# Fitting a minibinder to an acyl carrier protein

How can a small protein grip a surface where oily and charged side chains sit close together? This site, on an acyl carrier protein from Actinomycetota, mixes leucine, valine and methionine with acids, arginine, serine and histidine. A binder has to cover the nonpolar parts without leaving polar groups short of partners.

Target sequence: MRKKGELVSDHTYEDRLAIREALQQFGRLNRPVAQLSDDSDLFAVGFTSHATVNVMLAIEDALDIEFPDELLNRSTFASIDSLAGAVQLSRGQL

Starting binder, 91 residues: MSEEEEEILEQLEGFKEQLKKFKELYDSGDYASAIRLFERVESRFLIFERDLQKAIKKAKGEEREFPEEVEEKIEEIMDLFDRHYKEIKSQ

A model of the two together, with the target as the first chain:
Amino acid sequence: MRKKGELVSDHTYEDRLAIREALQQFGRLNRPVAQLSDDSDLFAVGFTSHATVNVMLAIEDALDIEFPDELLNRSTFASIDSLAGAVQLSRGQL
Amino acid sequence: MSEEEEEILEQLEGFKEQLKKFKELYDSGDYASAIRLFERVESRFLIFERDLQKAIKKAKGEEREFPEEVEEKIEEIMDLFDRHYKEIKSQ
């Protein structure tokens, strides 16, 4: 049964956990992901354009989603917050 | 080298040429045009690389690495994107 009116759901926390795991495994960051807040600028801590694709593919596999082409830009990958927003959009009717 | 690999390398060279055009616009002071071009080219490159990785995985039934030449060219282009992005931020 689908819940209505809920602004925060278990999916939101699960999404951010999957994002953090993908960044830890594939992001090649210069510090542990556990030290980052959700709004930390990932490119300032060593995230590269090449690692971006590897992280994106890992997120898609873990959450069984596909990012639409319109979200494939640098700002989407700039933080855990922006990635979480892109995941939510990819699950929607977009 | 296969025909498919040659086509991939030609497309990668095309991305490199578009970044050269970005640099020419940027150095000439046409920042609005340069930034629009950079954003379009980077987005198209991300789509290209994602689609390439998925196609290779589907065709083989298992993950495998890119050929070394393709992987090296991709890294070169990614470094150019990162370097140019830093230039844009410094304005």

All structures and binding effects described here are computed, not measured.

The starting binder meets the target through its second and third helices. Its Leu46 and Ile47 lie against target Leu72, while its Glu42 and Arg50 form salt bridges with target Arg74 and Asp69, respectively. Each mutant carries swaps in the binder and is compared with the baseline, the best design up to that point.

## 1. Met78Ser and Tyr85Trp

Q: What happens when Met78 shrinks to serine and Tyr85 grows to tryptophan, both on helix 3?

A: The mutant is expected to be a stronger binder, and it becomes the baseline. Ser78 lies against target His50, as methionine did, and adds a hydrogen bond to its backbone. Trp85 takes over the contact with target Arg74, offering a broader aromatic face. Binder Gln53 also gains a hydrogen bond to target Asn54. Either swap could be responsible.

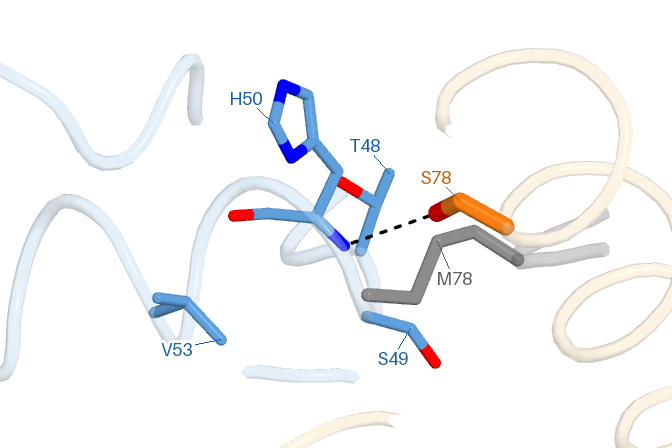
Met78Ser near target Thr48, Ser49, His50 and Val53, with the old side chain gray, the new one orange and target residues blue. Each close-up shows one of several predicted models, with close polar atoms joined by dashes; the text goes by what most predictions agree on, which may be fewer bonds.

## 2. Phe38Tyr and Glu71Gln

Q: How do Phe38Tyr on helix 2 and Glu71Gln on helix 3 fare together?

A: Predicted binding is about the same, so the baseline stays. Phe38 only grazes target Arg74, whereas tyrosine hydrogen-bonds to it. However, Gln71 gives up glutamate's hydrogen bond to target His50, and binder Glu42 loses its bond to target Ser49. The gain and losses may cancel.

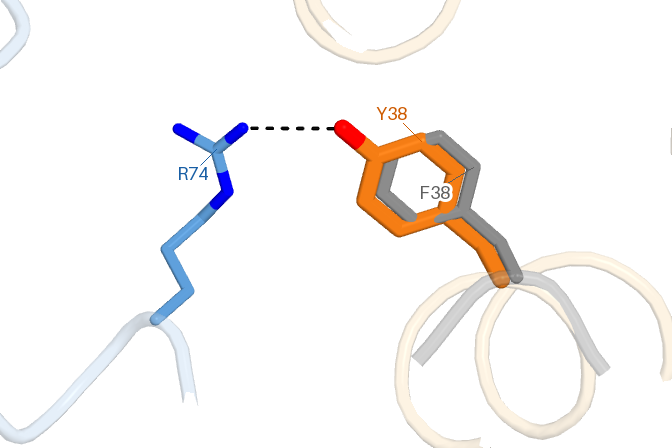
Phe38Tyr beside target Arg74.

## 3. Gln53Met

Q: What does a nonpolar methionine do in place of Gln53 on helix 2?

A: By the model, this mutant is about as likely to bind, and it is not kept. Methionine preserves the contact with target Leu57 but drops the hydrogen bond to target Asn54, suggesting that this bond is dispensable.

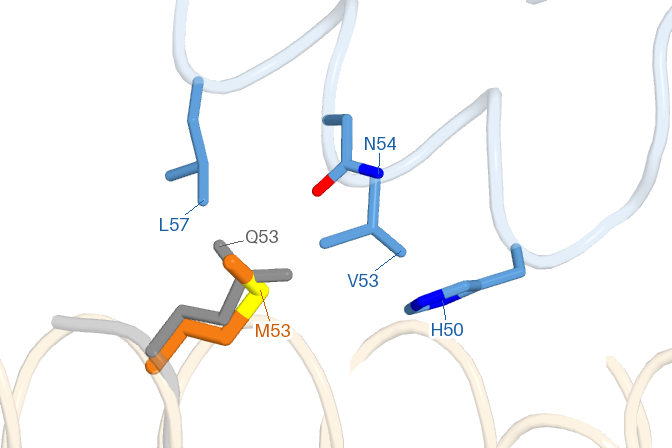
Gln53Met with target His50, Val53, Asn54 and Leu57.

## 4. Glu49Asp

Q: What if the acid at position 49, on helix 2, is one carbon shorter?

A: A stronger binder is expected, and Asp49 is carried forward. Aspartate keeps the hydrogen bond to target His50 and the contact with target Val53, but no longer lies against the histidine. Binder Gln53 now does, and binder Leu46 reaches target Ser49. Polar links to the target's Phe67 backbone, Asn54 and Glu60 disappear. The shorter acid may hold His50 while giving its neighbors room to settle.

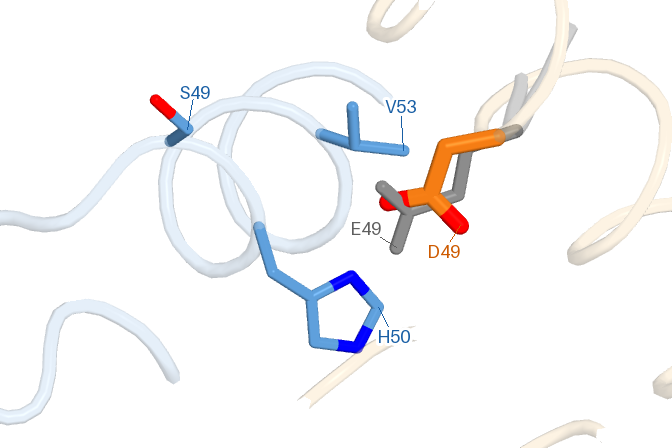
Glu49Asp with target Ser49, His50 and Val53.

## 5. Phe38Ile and Ile74Arg

Q: What follows from pairing Phe38Ile on helix 2 with Ile74Arg on helix 3?

A: The model makes binding less likely, and both swaps are dropped. Ile38 loses phenylalanine's faint touch on target Arg74. The binder's new arginine hydrogen-bonds to target His50 instead of resting on it, while binder Asp49 loses its own bond to that histidine. Binder Leu46 also shifts from target Ser49 and Val53 to Thr52. Arginine may compete with Asp49, though neither swap is tested alone.

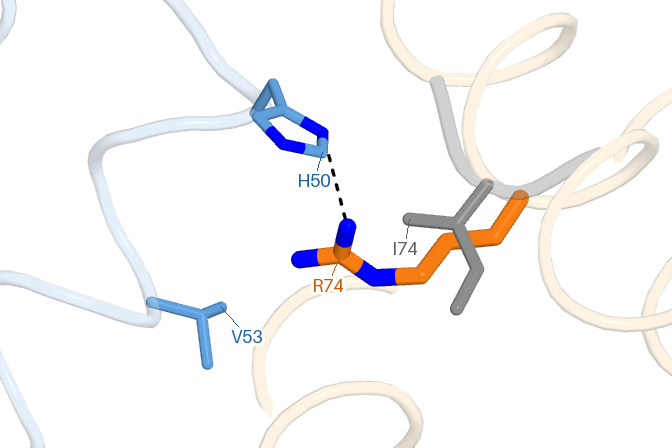
Ile74Arg near target His50 and Val53.

## 6. Lys54Arg

Q: Does it matter which positive side chain occupies position 54 on helix 2?

A: Expected binding is essentially unchanged, and the baseline keeps lysine. Lys54 rests on target Leu57, whereas arginine forms a salt bridge with target Glu60. Trading a nonpolar contact for a charge pair appears to be an even exchange here.

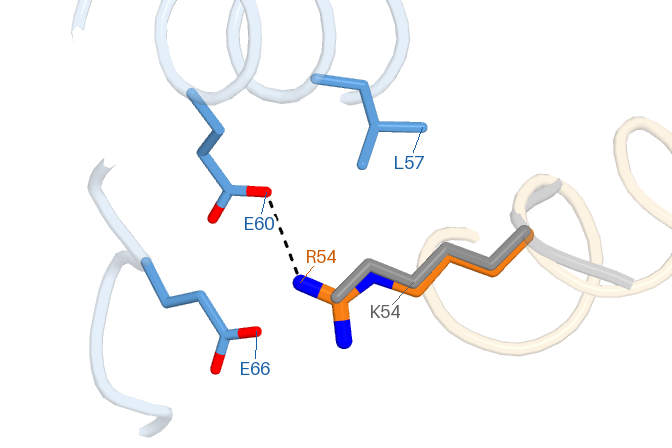
Lys54Arg with target Leu57, Glu60 and Glu66.

## 7. Ile74Leu

Q: What happens when Ile74 on helix 3 becomes its isomer, leucine?

A: This mutant is expected to be a weaker binder and is set aside. Both side chains touch target His50. With leucine, though, binder Gln53 leaves His50 and binder Asp82 loses a hydrogen bond to target Ser49, while links to target Asn54 and Glu60 return. Isoleucine branches closer to the backbone, and that shape may better suit the cluster around the histidine.

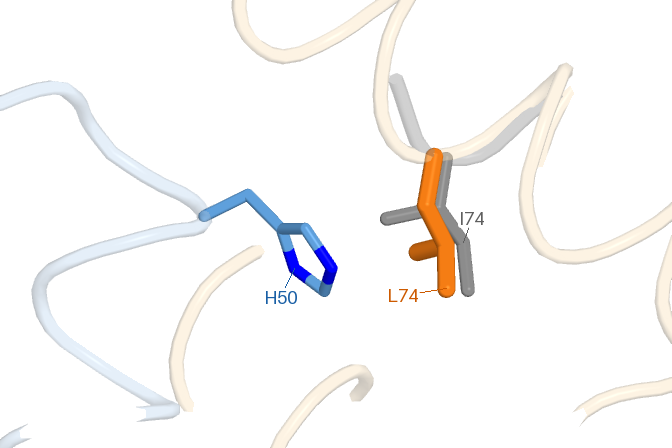
Ile74Leu beside target His50.

## 8. Gln53Arg and Lys54Ser

Q: How does the binder respond to Gln53Arg and Lys54Ser, neighbors on helix 2?

A: It is far less likely to bind, by the model, so the baseline stands. Arg53 keeps target Leu57 but loses His50, and the short Ser54 hardly reaches Leu57. Binder Asp49 loses its hydrogen bond to His50, and binder Leu46 leaves target Ser49 and Val53. New contacts elsewhere apparently do not compensate, and the two swaps' effects cannot be separated.

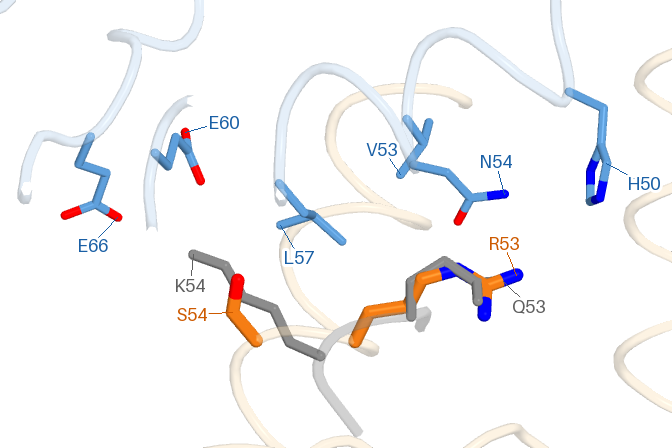
Gln53Arg and Lys54Ser with target His50, Val53, Asn54, Leu57, Glu60 and Glu66.

## 9. Ile47Val and Phe81Leu

Q: What comes of two smaller nonpolar residues, Ile47Val on helix 2 and Phe81Leu on helix 3?

A: The prediction shows no real change in binding, and neither is kept. Valine covers target Asp69 and Leu72 as isoleucine does. Leu81 sits against target Ser49, where phenylalanine only brushes Ser49 and Arg74. Both positions seem to tolerate this trimming.

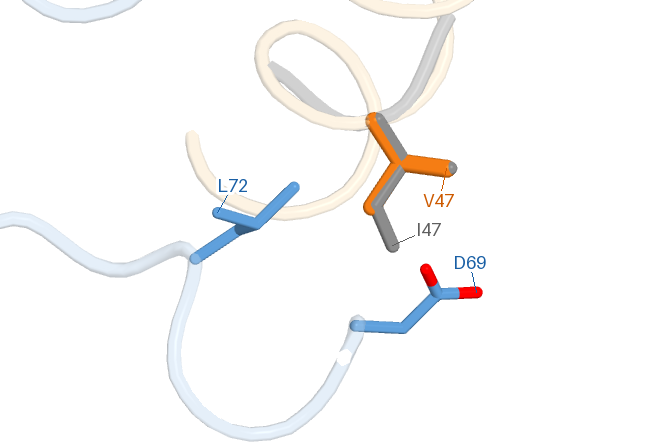
Ile47Val beside target Asp69 and Leu72.

## 10. Asp49Asn

Q: What if Asp49 on helix 2 keeps its size but loses its charge?

A: A weaker binder is expected, so aspartate stays. Asparagine still touches target Val53 but makes no hydrogen bond to target His50. Binder Glu42 and Leu46 also lose contacts with target Ser49, and Leu46 leaves Val53. Shortness alone seems insufficient, probably because a carboxylate accepts a hydrogen bond from histidine more readily than an amide does.

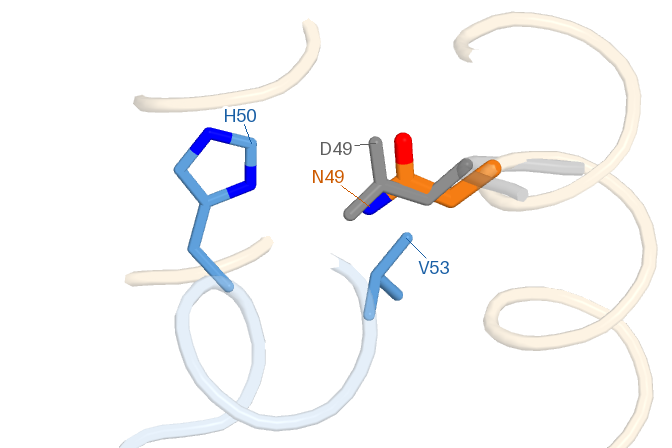
Asp49Asn with target His50 and Val53.

## 11. Lys54Arg and Asp82Ser

Q: What happens when Lys54Arg on helix 2 is combined with Asp82Ser on helix 3?

A: The model finds this mutant more likely to bind, and both swaps enter the baseline. Arg54 again trades target Leu57 for a salt bridge with Glu60. Ser82 only skims target Phe47 and Thr48, giving up aspartate's hydrogen bonds to Ser49 and salt bridge with Arg74. Meanwhile, binder Phe38 and Glu42 settle against target Arg74, and Glu42 against Ser49.

Lys54Arg alone was neutral, which points to Asp82Ser or the combination. Removing the aspartate may free Ser49 and Arg74 for better-placed partners.

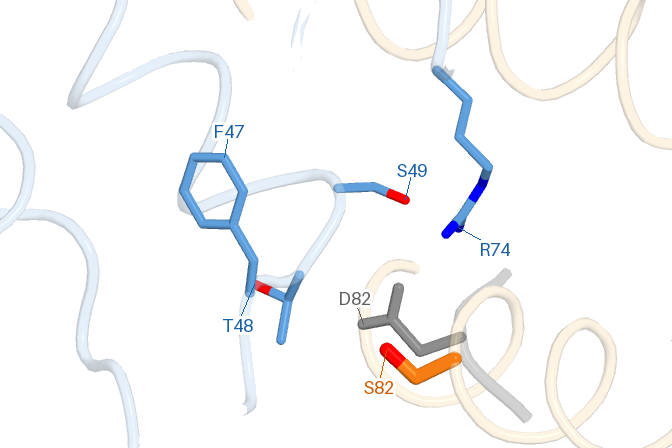
Asp82Ser with target Phe47, Thr48, Ser49 and Arg74.

## 12. Glu42Met

Q: What does methionine do in place of Glu42 on helix 2?

A: The mutant is expected to bind more weakly and is not kept. Methionine touches target Phe43, Ser49 and Arg74, but loses glutamate's hydrogen bond to the serine and salt bridge with the arginine. Binder Phe38 also leaves Arg74. This polar spot seems better served by an acid than by added nonpolar contact.

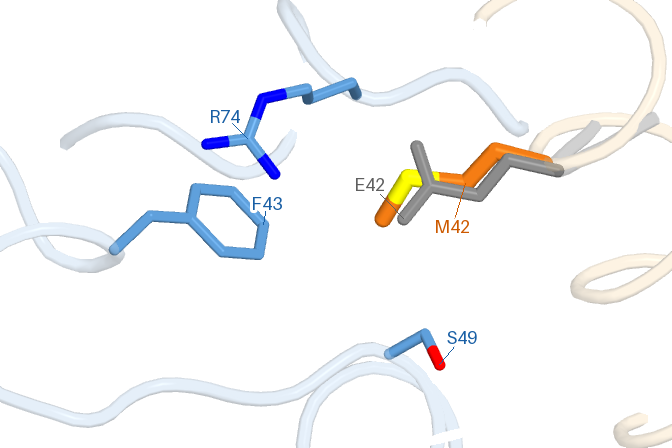
Glu42Met with target Phe43, Ser49 and Arg74.

## 13. Glu75Gln and Trp85Gln

Q: How do glutamines fare at positions 75 and 85 of helix 3?

A: Binding becomes less likely in the model, and the baseline is retained. Neutralizing Glu75 removes its salt bridge with target Arg28, leaving a glutamine that just grazes target His50. Gln85 still touches target Arg74, but without an aromatic face, and binder Phe38 loses that contact. Either change could account for the decline.

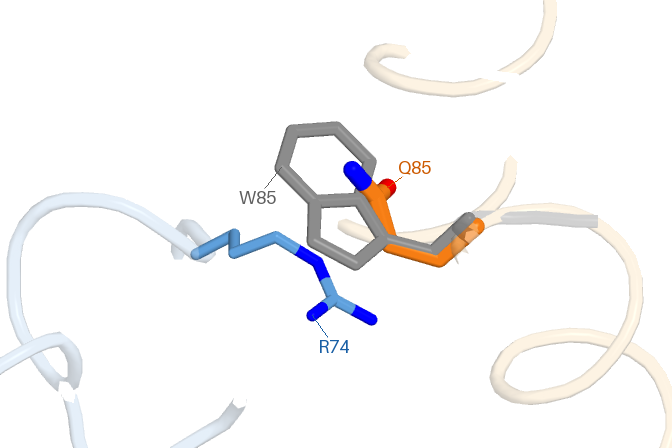
Trp85Gln beside target Arg74.

## 14. Asp49Glu and Trp85Glu

Q: What about glutamates at position 49 on helix 2 and position 85 on helix 3?

A: A much weaker binder is expected, and both swaps are discarded. Glu49 keeps the hydrogen bond to target His50 but lies against it again, and binder Gln53 loses that contact. Glu85 adds a salt bridge with target Arg74, yet binder Phe38 leaves Arg74 and binder Phe81 leaves target Ser49. Reversing the helpful Glu49Asp probably costs something, and losing tryptophan may add to it.

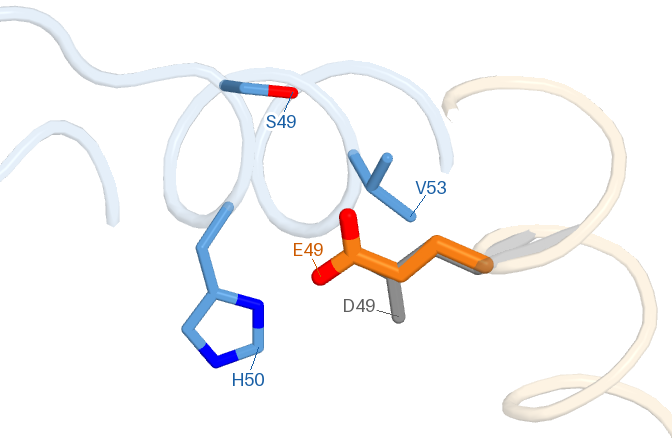
Asp49Glu with target Ser49, His50 and Val53.

## 15. Phe45Thr and Arg50Lys

Q: What is the effect of Phe45Thr together with Arg50Lys, both on helix 2?

A: By the model, the mutant is far less likely to bind, so the baseline holds. There, Phe45 covers target Ser49, and Arg50 lies across target Met56 and Leu72 while pairing with Asp69. The mutant has no reliably predicted arrangement on the target, so its contacts cannot explain the result. Either original residue, or both, may be an anchor.

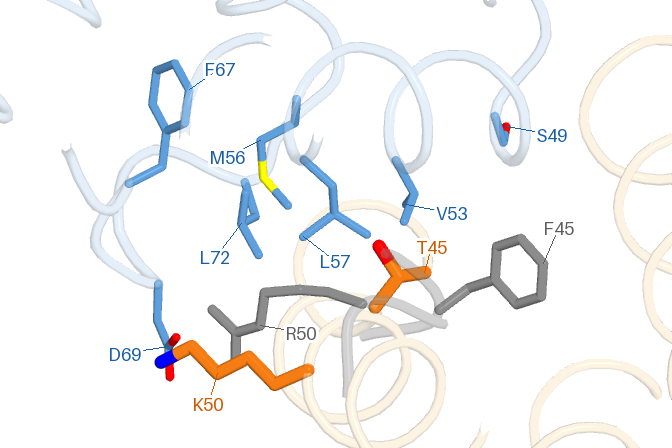
Arg50Lys and Phe45Thr laid onto the earlier design's pose, with target Ser49, Val53, Met56, Leu57, Phe67, Asp69 and Leu72.

## 16. Gln53Tyr

Q: How does an aromatic ring fare in place of Gln53 on helix 2?

A: Tyrosine is expected to give a weaker binder, so glutamine stays. The ring keeps the contact with target Leu57 but loses target His50. Methionine was tolerated before Gln53 had gained the His50 contact, so the cost here may reflect that lost contact or the ring's rigid bulk.

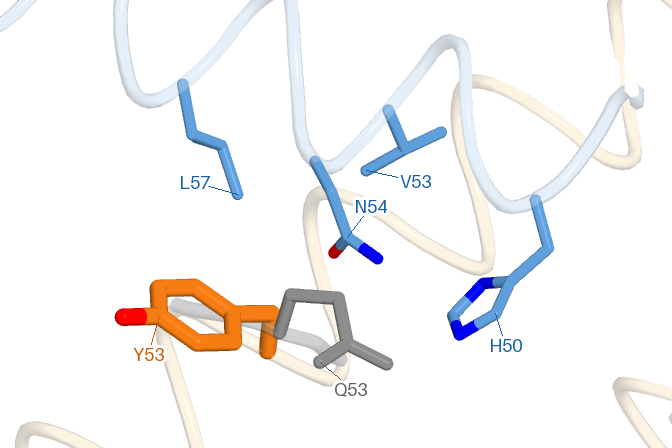
Gln53Tyr with target His50, Val53, Asn54 and Leu57.

## 17. Asp49Gln and Ile74Leu

Q: What results from Asp49Gln on helix 2 with Ile74Leu on helix 3?

A: The model makes this mutant much less likely to bind, and it is not adopted. Gln49 still hydrogen-bonds to target His50 and touches Val53, and Leu74 still meets His50. However, binder Gln53 leaves His50, Phe38 leaves target Arg74, and Glu42 no longer lies against target Ser49. Ile74Leu was unfavorable alone on an earlier baseline, and a longer, uncharged residue at 49 plausibly deepens the loss.

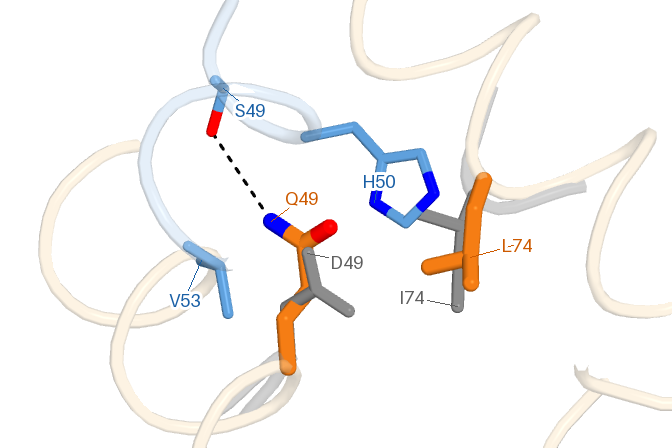
Asp49Gln and Ile74Leu with target Ser49, His50 and Val53.

## What this target wants

The best design is mutant 11, carrying Glu49Asp, Lys54Arg, Met78Ser, Asp82Ser and Tyr85Trp. It is expected to be a much stronger binder than the start, and its interface is predicted with confidence.

Final binder: MSEEEEEILEQLEGFKEQLKKFKELYDSGDYASAIRLFERVESRFLIFDRDLQRAIKKAKGEEREFPEEVEEKIEEISDLFSRHWKEIKSQ

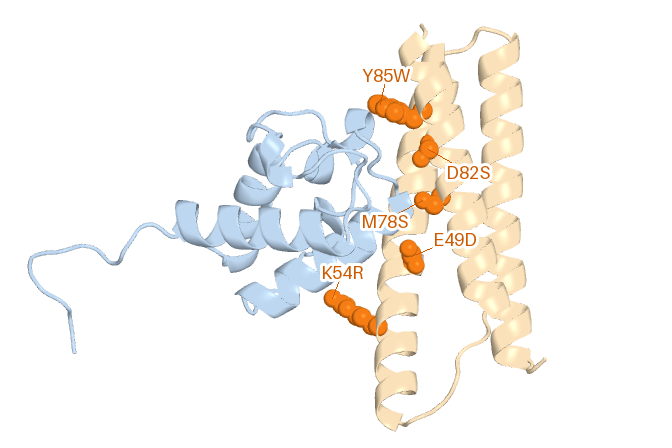
The whole final complex, with the target pale blue, the binder pale orange and side chains that differ from the start shown as orange spheres.

The predictions favor a helix 2 that lays nonpolar residues at 46 and 47 over target Leu72, with binder Ser43 bonding to that leucine's backbone. Binder Arg50 spans target Met56, Leu72 and Asp69, and binder Phe45 and Phe81 cover target Ser49.

Around target His50, they favor a short acid at binder position 49, isoleucine at 74 and glutamine at 53, with Ser78 bonding to the nearby target backbone. Around target Arg74, they favor glutamate at 42, the aromatic Phe38 and Trp85, and a small neutral residue at 82, although only position 42 is tested alone. Binder Arg54, Glu75 and Lys89 complete the interface by pairing with target Glu60, Arg28 and Asp41, respectively.

The predictions argue against lengthening or neutralizing Asp49, putting leucine at 74 or tyrosine at 53, making position 42 nonpolar, or replacing Phe45 and Arg50 together. An added salt bridge or hydrogen bond does not guarantee better predicted binding, particularly when the packing around target His50, Ser49 and Arg74 loosens.